A tryptophan sits in a loop of the target site, with arginines and lysines among its neighbors. The protein is a phosphohistidine phosphatase from Sphingomonadales, and a 65-residue minibinder meets it with its first and third helices and a loop.

Target sequence: MKTLTLLRHAKSGWDDPVTRDFDRPLNAKGKRAAEAVGRNMRSLELAFDHVVASPAVRVGETLDAVVAGYGRTLAPVWERRIYLASAATLLDVVHELPAEAQRVLLVGHNPGLEDLVLMLVPATPAGLRALVEEKYPTATLAEMTFDIADWSAVAPGGGALSRFVRPRDLDPSLGPDER

Starting binder: MDDYEEYRRMLDEARRSGRPSEEAMERLRQLLMKMEKEMRMPDDDDKEDDMYTYLEAGKLALEQQ

Co-folded model of the target and the binder:
């Protein structure tokens, strides 16, 4: 059994926009949310043997904050194709994961992450997938399991969504701001 | 939003191709202009971030022509 855990980068700032989207940093709420996710990963005793991440600034800052809560390093392999990737491109990255990797963390961007979950996990009446259909928030962890021997066998409909952990699930004050 | 989903699909295909046709890039430009003119931002800042980021990616792709 292989486990693919997706993490959407945490909330970014709009107040002091940089010239390029690639360089947008986290805001303060985003840092707090990412740290809370890290603490939850620690309490759940999650472990990853391979980490692949978008090189965008907000993803790097998300990982830094997660590590602060998690208490262990996450040594990412930076993969430029994840930056603003579609689900199809994300699946290409997944198919190229090392065969020996069993528990992979992939850190990236929406809507590609949301679309990937909805591609890989079959629809069922009531379940965690319905939460993803509604919204995949920033700093949200989605864990999928596959009964496969090699990552090249990951296919549409072949996964089971085993966790979906939003910042609001950990601390209600970390939910979305009203507009 | 049919236009947004078509835009996303076309942008992804253009980025994967490396050599998108002139017709494909013109269609992408038309969709981008239409969405910027007619688009209603979602109530939710997480969903708004997705839209804005994807629109920015499309603008960058078109500028590289």
């Amino acid at each position: 059994m292989k486990t693919l855990t997706l993490l959407r980068h945490a909330k970014s700032g709009w107040d002091d926009p940089v010239t390029r989207d690639f360089d947008r940093p986290l805001n303060a709420k985003g840092k707090r949310a990412a740290e809370a996710v890290g603490r939850n990963m620690r309490s759940l005793e999650l472990a990853f043997d391979h980490v692949v991440a978008s090189p965008a600034v907000r993803v790097g800052e998300t990982l830094d904050a997660v590590v602060a809560g998690y208490g262990r390093t996450l040594a990412p392999v930076w993969e430029r194709r994840i930056y603003l990737a579609s689900a199809a491109t994300l699946l290409d990255v997944v198919h190229e994961l090392p065969a020996e990797a069993q528990r992979v963390l992939l850190v990236g961007h929406n809507p590609g992450l949301e679309d990937l979950v909805l591609m890989l996990v079959p629809a069922t009446p009531a379940g965690l997938r319905a939460l993803v259909e509604e919204k995949y928030p920033t700093a949200t962890l989605a864990e999928m399991t596959f009964d496969i021997a090699d990552w090249s066998a990951v296919a549409p409909g072949g996964g089971a969504l085993s966790r979906f952990v939003r910042p609001r699930d950990l601390d209600p004050s970390l939910g979305p701001d009203e507009r | 939003m049919d236009d947004y989903e078509e835009y996303r699909r076309m942008l992804d295909e253009a980025r994967r191709s490396g050599r998108p046709s002139e017709e494909a890039m013109e269609r992408l430009r038309q969709l981008l202009m239409k969405m910027e003119k007619e688009m209603r931002m979602p109530d939710d800042d997480d969903k708004e971030d997705d839209m804005y980021t994807y629109l920015e990616a499309g603008k960058l792709a078109l500028e590289q022509q």

All structures and binding effects here are model predictions, and experiments might show something different. Each trial alters the parent sequence, meaning the best binder so far, and is judged against it.

What does D46Y do in helix 3? The binder's aspartate forms salt bridges with target K11 and K135, rests against P137, and hydrogen-bonds to T138 and, through its backbone, to target R8. The variant is predicted to bind more weakly. It has no reliable pose, but a bulky, neutral ring probably makes a poor substitute for an acid between two lysines.

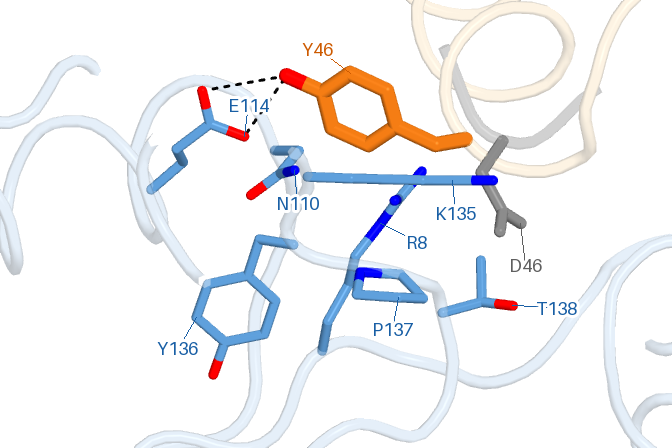
D46Y is shown near target R8, K135, P137 and T138, with the old side chain gray, the new one orange and target residues blue. The close-ups each come from a single predicted structure, whose polar contacts are dashed; a bond that most other predictions lack is treated as absent in the text.

How does D44N/E56G fare? In the binder's loop, D44 pairs with target K135, while E56 in helix 3 only grazes target D21. This is a poorer predicted binder, and its placement is uncertain. Neutralizing a salt-bridging acid could be costly, as could putting flexible glycine in a helix, and the trial cannot separate the two.

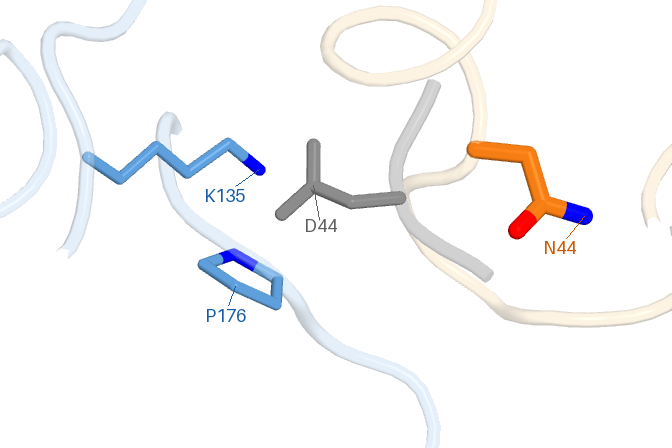
D44N is shown with target K135 and P176.

What about E48D/E56R, both in helix 3? E48 forms a salt bridge with target R179, and E56 lies at the edge of target D21. Predicted binding is weaker, with no dependable pose to inspect. The shorter acid may reach less well, or the arginine may be unwelcome near so many basic residues.

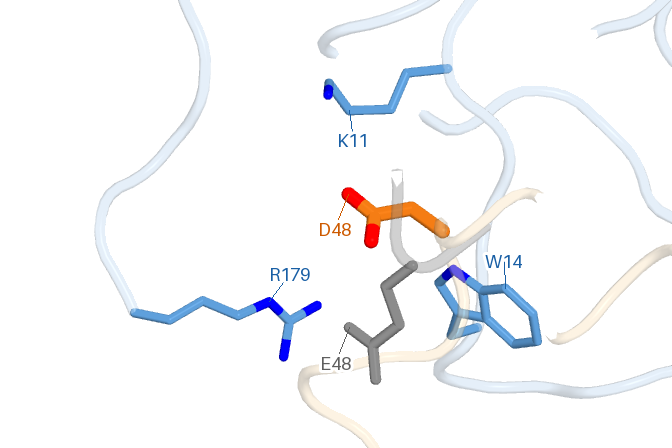
E48D, overlaid on the parent's pose, is shown with target K11, W14 and R179.

What comes of A57Y, which enlarges a helix 3 alanine that just brushes target L84? Predicted binding is about the same, so the parent sequence stays. The tyrosine lies against target Y83 and L84, and binder T53 gains a hydrogen bond to target R58, while binder K47 leaves target K135. Extra contact does not necessarily bring a net gain.

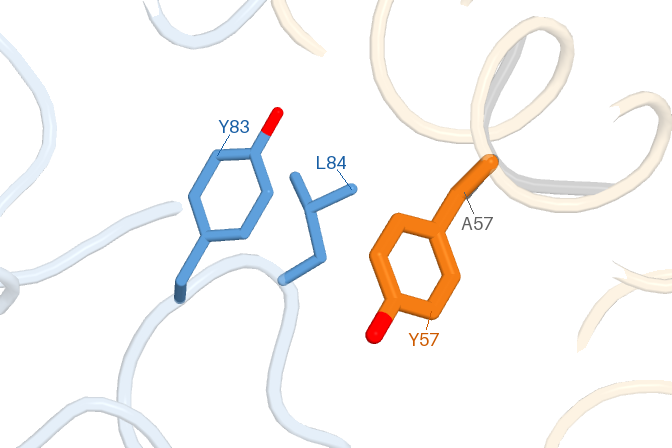
A57Y is shown with target Y83 and L84.

How does helix 3 respond to Y52K/T53S? Y52 leans on the target's tryptophan, W14, while T53 hydrogen-bonds to target R24 and touches L84. The pair is predicted to bind more tightly and enters the parent sequence. K52 still lies against W14, and S53 keeps the threonine's contacts while adding a hydrogen bond to target D21.

Nearby, binder D49 and Y54 gain hydrogen bonds to target W14 and the L84 backbone, respectively, although binder D46 loses target P137 and T138. Slimmer side chains may let the helix settle differently, but neither substitution can claim the credit alone.

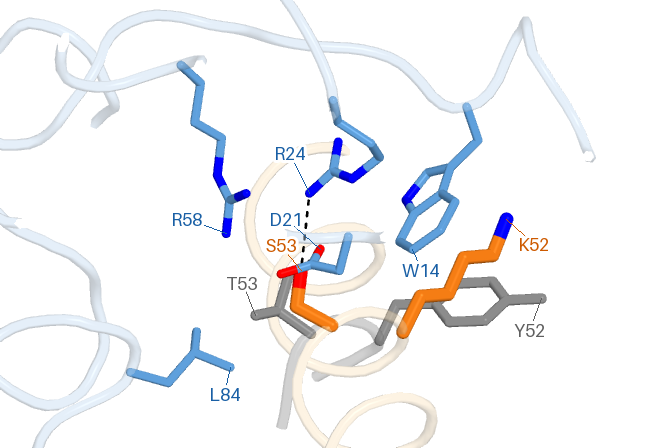
Y52K and T53S are shown with target W14, D21, R24, R58 and L84.

What happens with E56M/L60E, farther along that helix? E56 now hydrogen-bonds to the backbone of target D21, bringing two acids close together, and L60 has no lasting contact. The result is a better predicted binder, and both substitutions carry forward. M56 nestles against target W14, R20 and D21, while E60 touches R20 and takes over the bond to the D21 backbone. Together they plausibly relieve repulsion and add packing, outweighing binder S53's lost contacts with target R24 and L84.

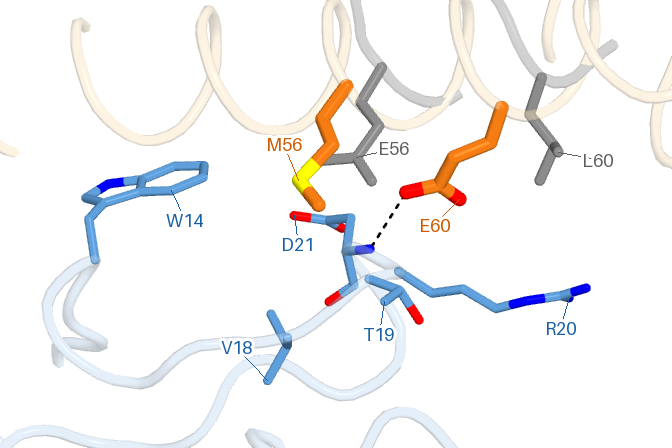
E56M and L60E are shown with target W14, V18, T19, R20 and D21.

Does S17T matter, at a helix 1 position with no regular partner on the target? Predicted binding is essentially unchanged, and serine stays. Threonine finds no partner either, and a new contact between binder M56 and target T19 brings no evident benefit.

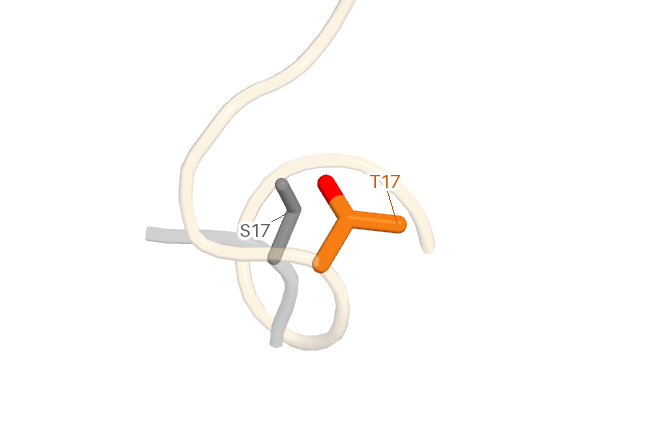
S17T is shown with no target residue close enough to draw.

What is the effect of D50Y? This helix 3 aspartate forms a salt bridge with target R8 and sits against N110. The variant is predicted to bind more weakly. Tyrosine touches target N110 and P111 but gives up the bridge, and binder D46 switches its salt bridges from target K11 and K135 to R8. This basic patch seems to be left an acid short.

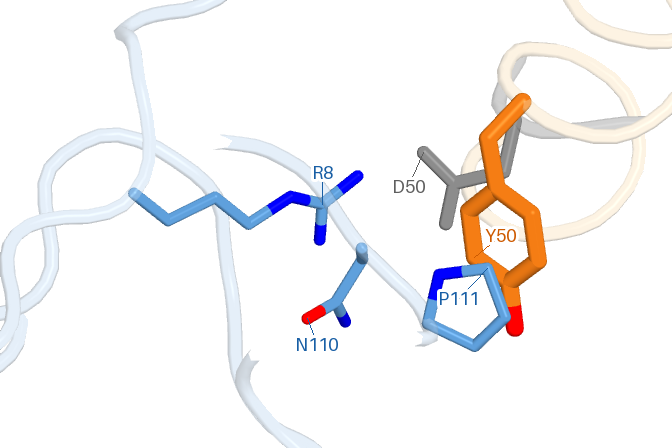
D50Y is shown with target R8, N110 and P111.

Where does R15T/E60R lead? In helix 1, R15 rests on target Y83 and hydrogen-bonds to the Y83 and L84 backbone, while E60 contacts target R20 and the D21 backbone. It yields a poorer predicted binder. T15 makes no persistent contact, and R60 puts a positive charge beside target R20 while dropping the backbone bond. Either change could be responsible.

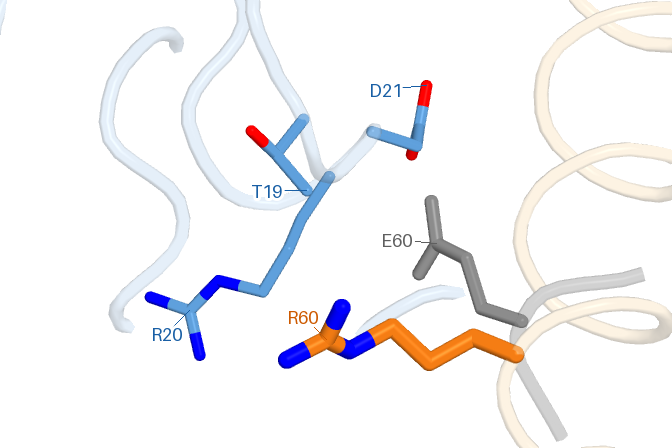
E60R is shown with target T19, R20 and D21.

And K47V, at a helix 3 lysine that only skims target E134? Predicted binding holds about level, and the substitution is not kept. Valine makes no sustained contact, which suggests that this position contributes little to the interface.

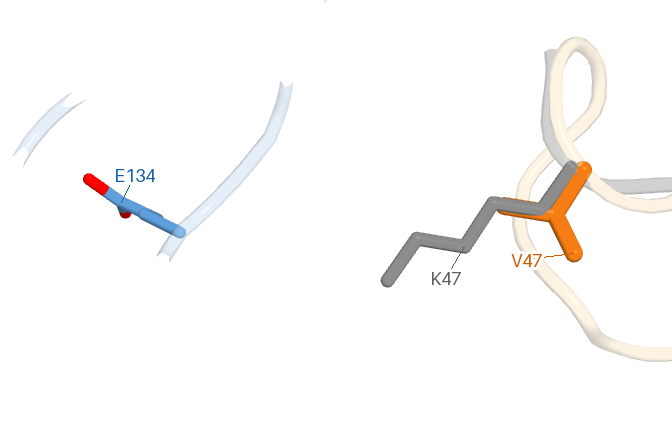
K47V is shown with target E134.

What does R9L change, where the helix 1 arginine has no consistent target contact? The variant is predicted to bind more tightly and becomes the parent sequence. Leucine comes only lightly against target S86, so the contacts do not explain the gain.

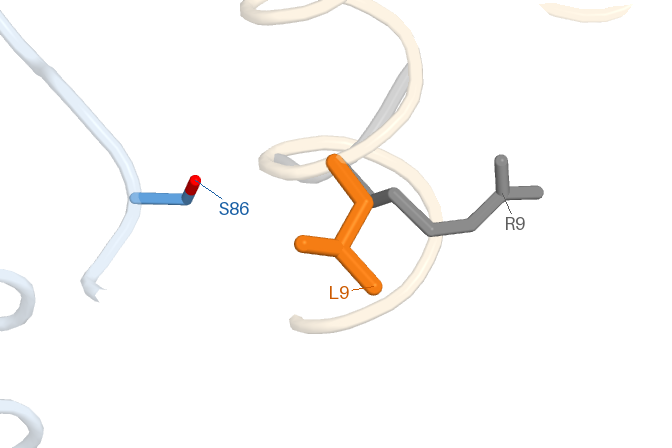
R9L is shown with target S86.

How does D12E/G58T turn out? D12 in helix 1 lies against target A85 and S86 and hydrogen-bonds to S86 and T89, whereas G58 in helix 3 has no regular target contact. This is a far poorer predicted binder. E12 keeps the aspartate's contacts and T58 adds none, though binder R16 loses its packing on target T89 and a salt bridge to D92. These shifts hardly explain so large a drop. A branched side chain in place of glycine might disturb the binder's own packing.

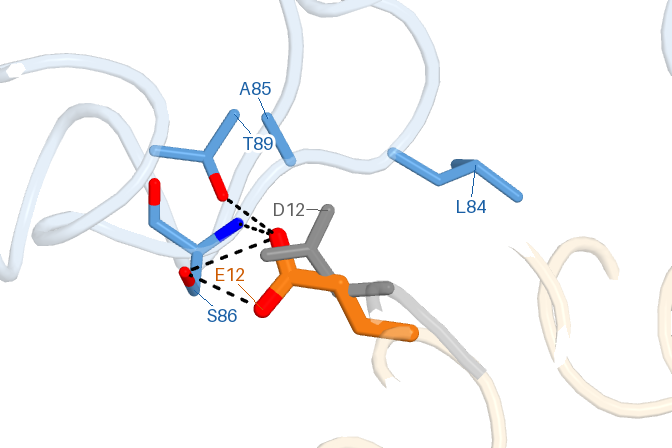
D12E is shown with target L84, A85, S86 and T89.

What if the combination is D12E/R15Q/D43E? D12 holds target A85, S86 and T89 as before, R15 now rests on target Y83 near the like-charged R80, and loop residue D43 has no stable partner. The trio is predicted to bind more tightly and is carried forward. E12 preserves the contacts, Q15 just brushes Y83, and E43 remains unengaged.

Easing repulsion with target R80 is a plausible reason, though it is not isolated. Since D12E and the same losses at binder R16 appear here too, suspicion for the previous drop falls mainly on G58T.

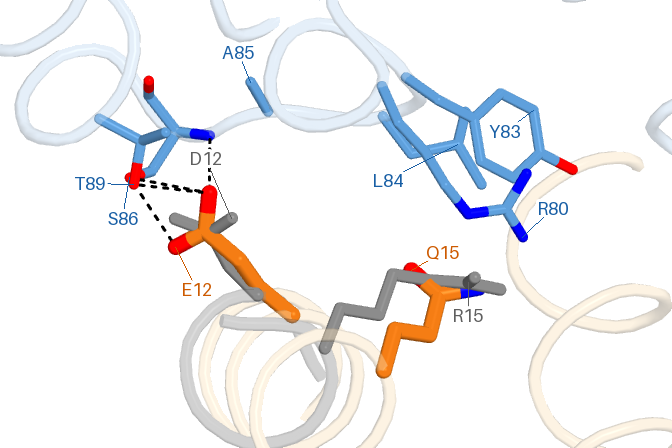
D12E and R15Q are shown with target R80, Y83, A85, S86 and T89.

What do two leucines, D50L/S53L, do in helix 3? D50 pairs with target R8 and touches N110, and S53 hydrogen-bonds to target D21 and R58. The variant is predicted to bind far more weakly, and no trustworthy pose emerges. Leucine's side chain offers neither charge nor hydrogen bonds, so the pair probably leaves polar target groups unsatisfied.

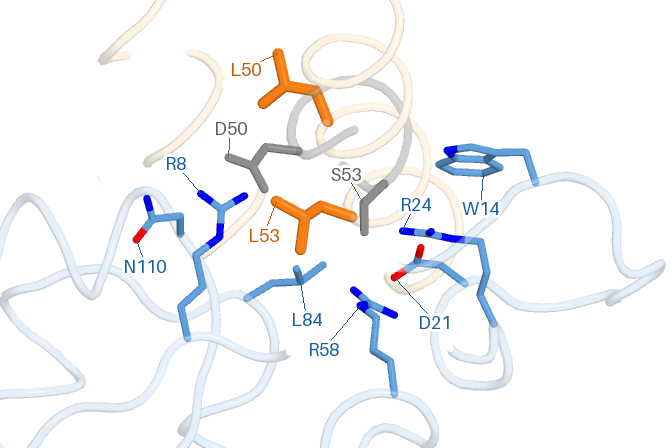
D50L and S53L, overlaid on the parent's pose, are shown with target R8, D21, R58 and N110.

How about lengthening two acids with D46E/D50E? D46 bridges target K11 and K135 and bonds to the T138 backbone, while D50 pairs with target R8. Predicted binding is much the same, so the aspartates stay. E46 now bridges target R8 and K135 and still holds T138, while E50 rests on target N110 and P111. The patch appears to tolerate a change of partners when both negative charges remain.

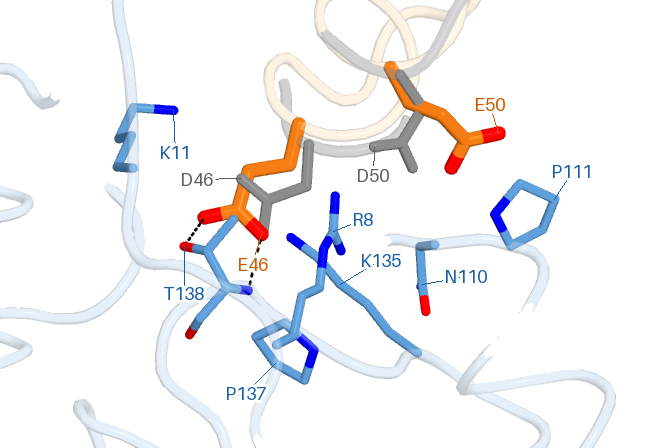
D46E and D50E are shown with target R8, K11, N110, P111, K135 and T138.

What follows from R8L/D46T? The binder's own R8, in helix 1, lies on target P111, and D46 engages target K11, K135 and T138. The outcome is a far poorer predicted binder. L8 still touches P111, and T46 keeps a backbone hydrogen bond to target R8 and contact with K135, but the salt bridges and T138 contacts vanish. The missing acid is the likelier cause, in line with D46Y, although R8L may contribute.

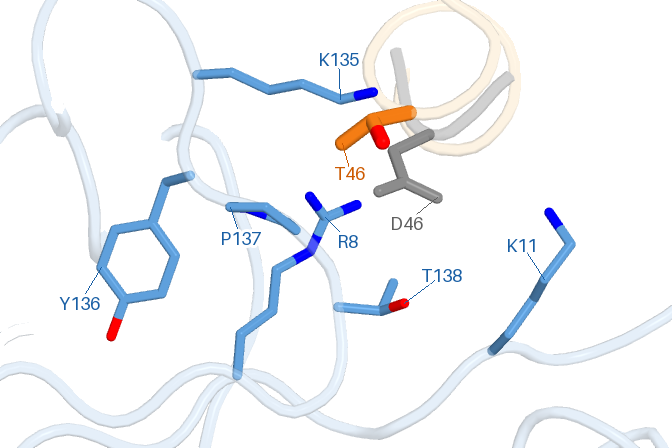
D46T is shown with target R8, K11, K135 and T138.

The best design overall carries R9L/D12E/R15Q/D43E/Y52K/T53S/E56M/L60E. It is a far better predicted binder than the start, with a confidently modelled interface.

Final binder: MDDYEEYRLMLEEAQRSGRPSEEAMERLRQLLMKMEKEMRMPEDDDKEDDMKSYLMAGKEALEQQ

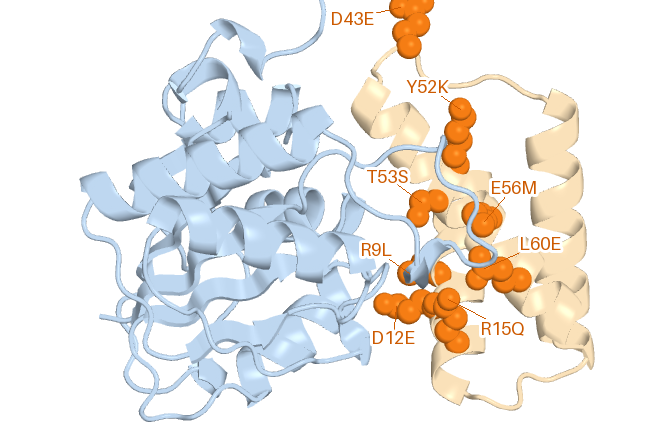
The final complex is shown with the target pale blue, the binder pale orange and side chains that differ from the start as orange spheres.

The predictions favor a binder that brings acids to this target's basic residues. Binder positions 46 and 50 face target R8, K11 and K135, where a pair of aspartates or of glutamates serves about equally well. Binder D44 and D49 add salt bridges to target K135 and R24, respectively. Along helix 3, the favored combination has a small polar residue at 53 for target D21 and R58, long side chains at 52 and 56 against target W14, tyrosine at 54 on target L84 and P111, and an acid at 60 beside target R20. In helix 1, an acid at 12 holds target S86 and T89, and leucine is preferred to arginine at 9 for reasons that remain unclear.

The predictions argue most clearly against removing the charge at binder position 46 or 50. Leucine at 53, glycine or arginine at 56, threonine at 58 and arginine at 60 also deserve caution, though each appears only alongside another substitution.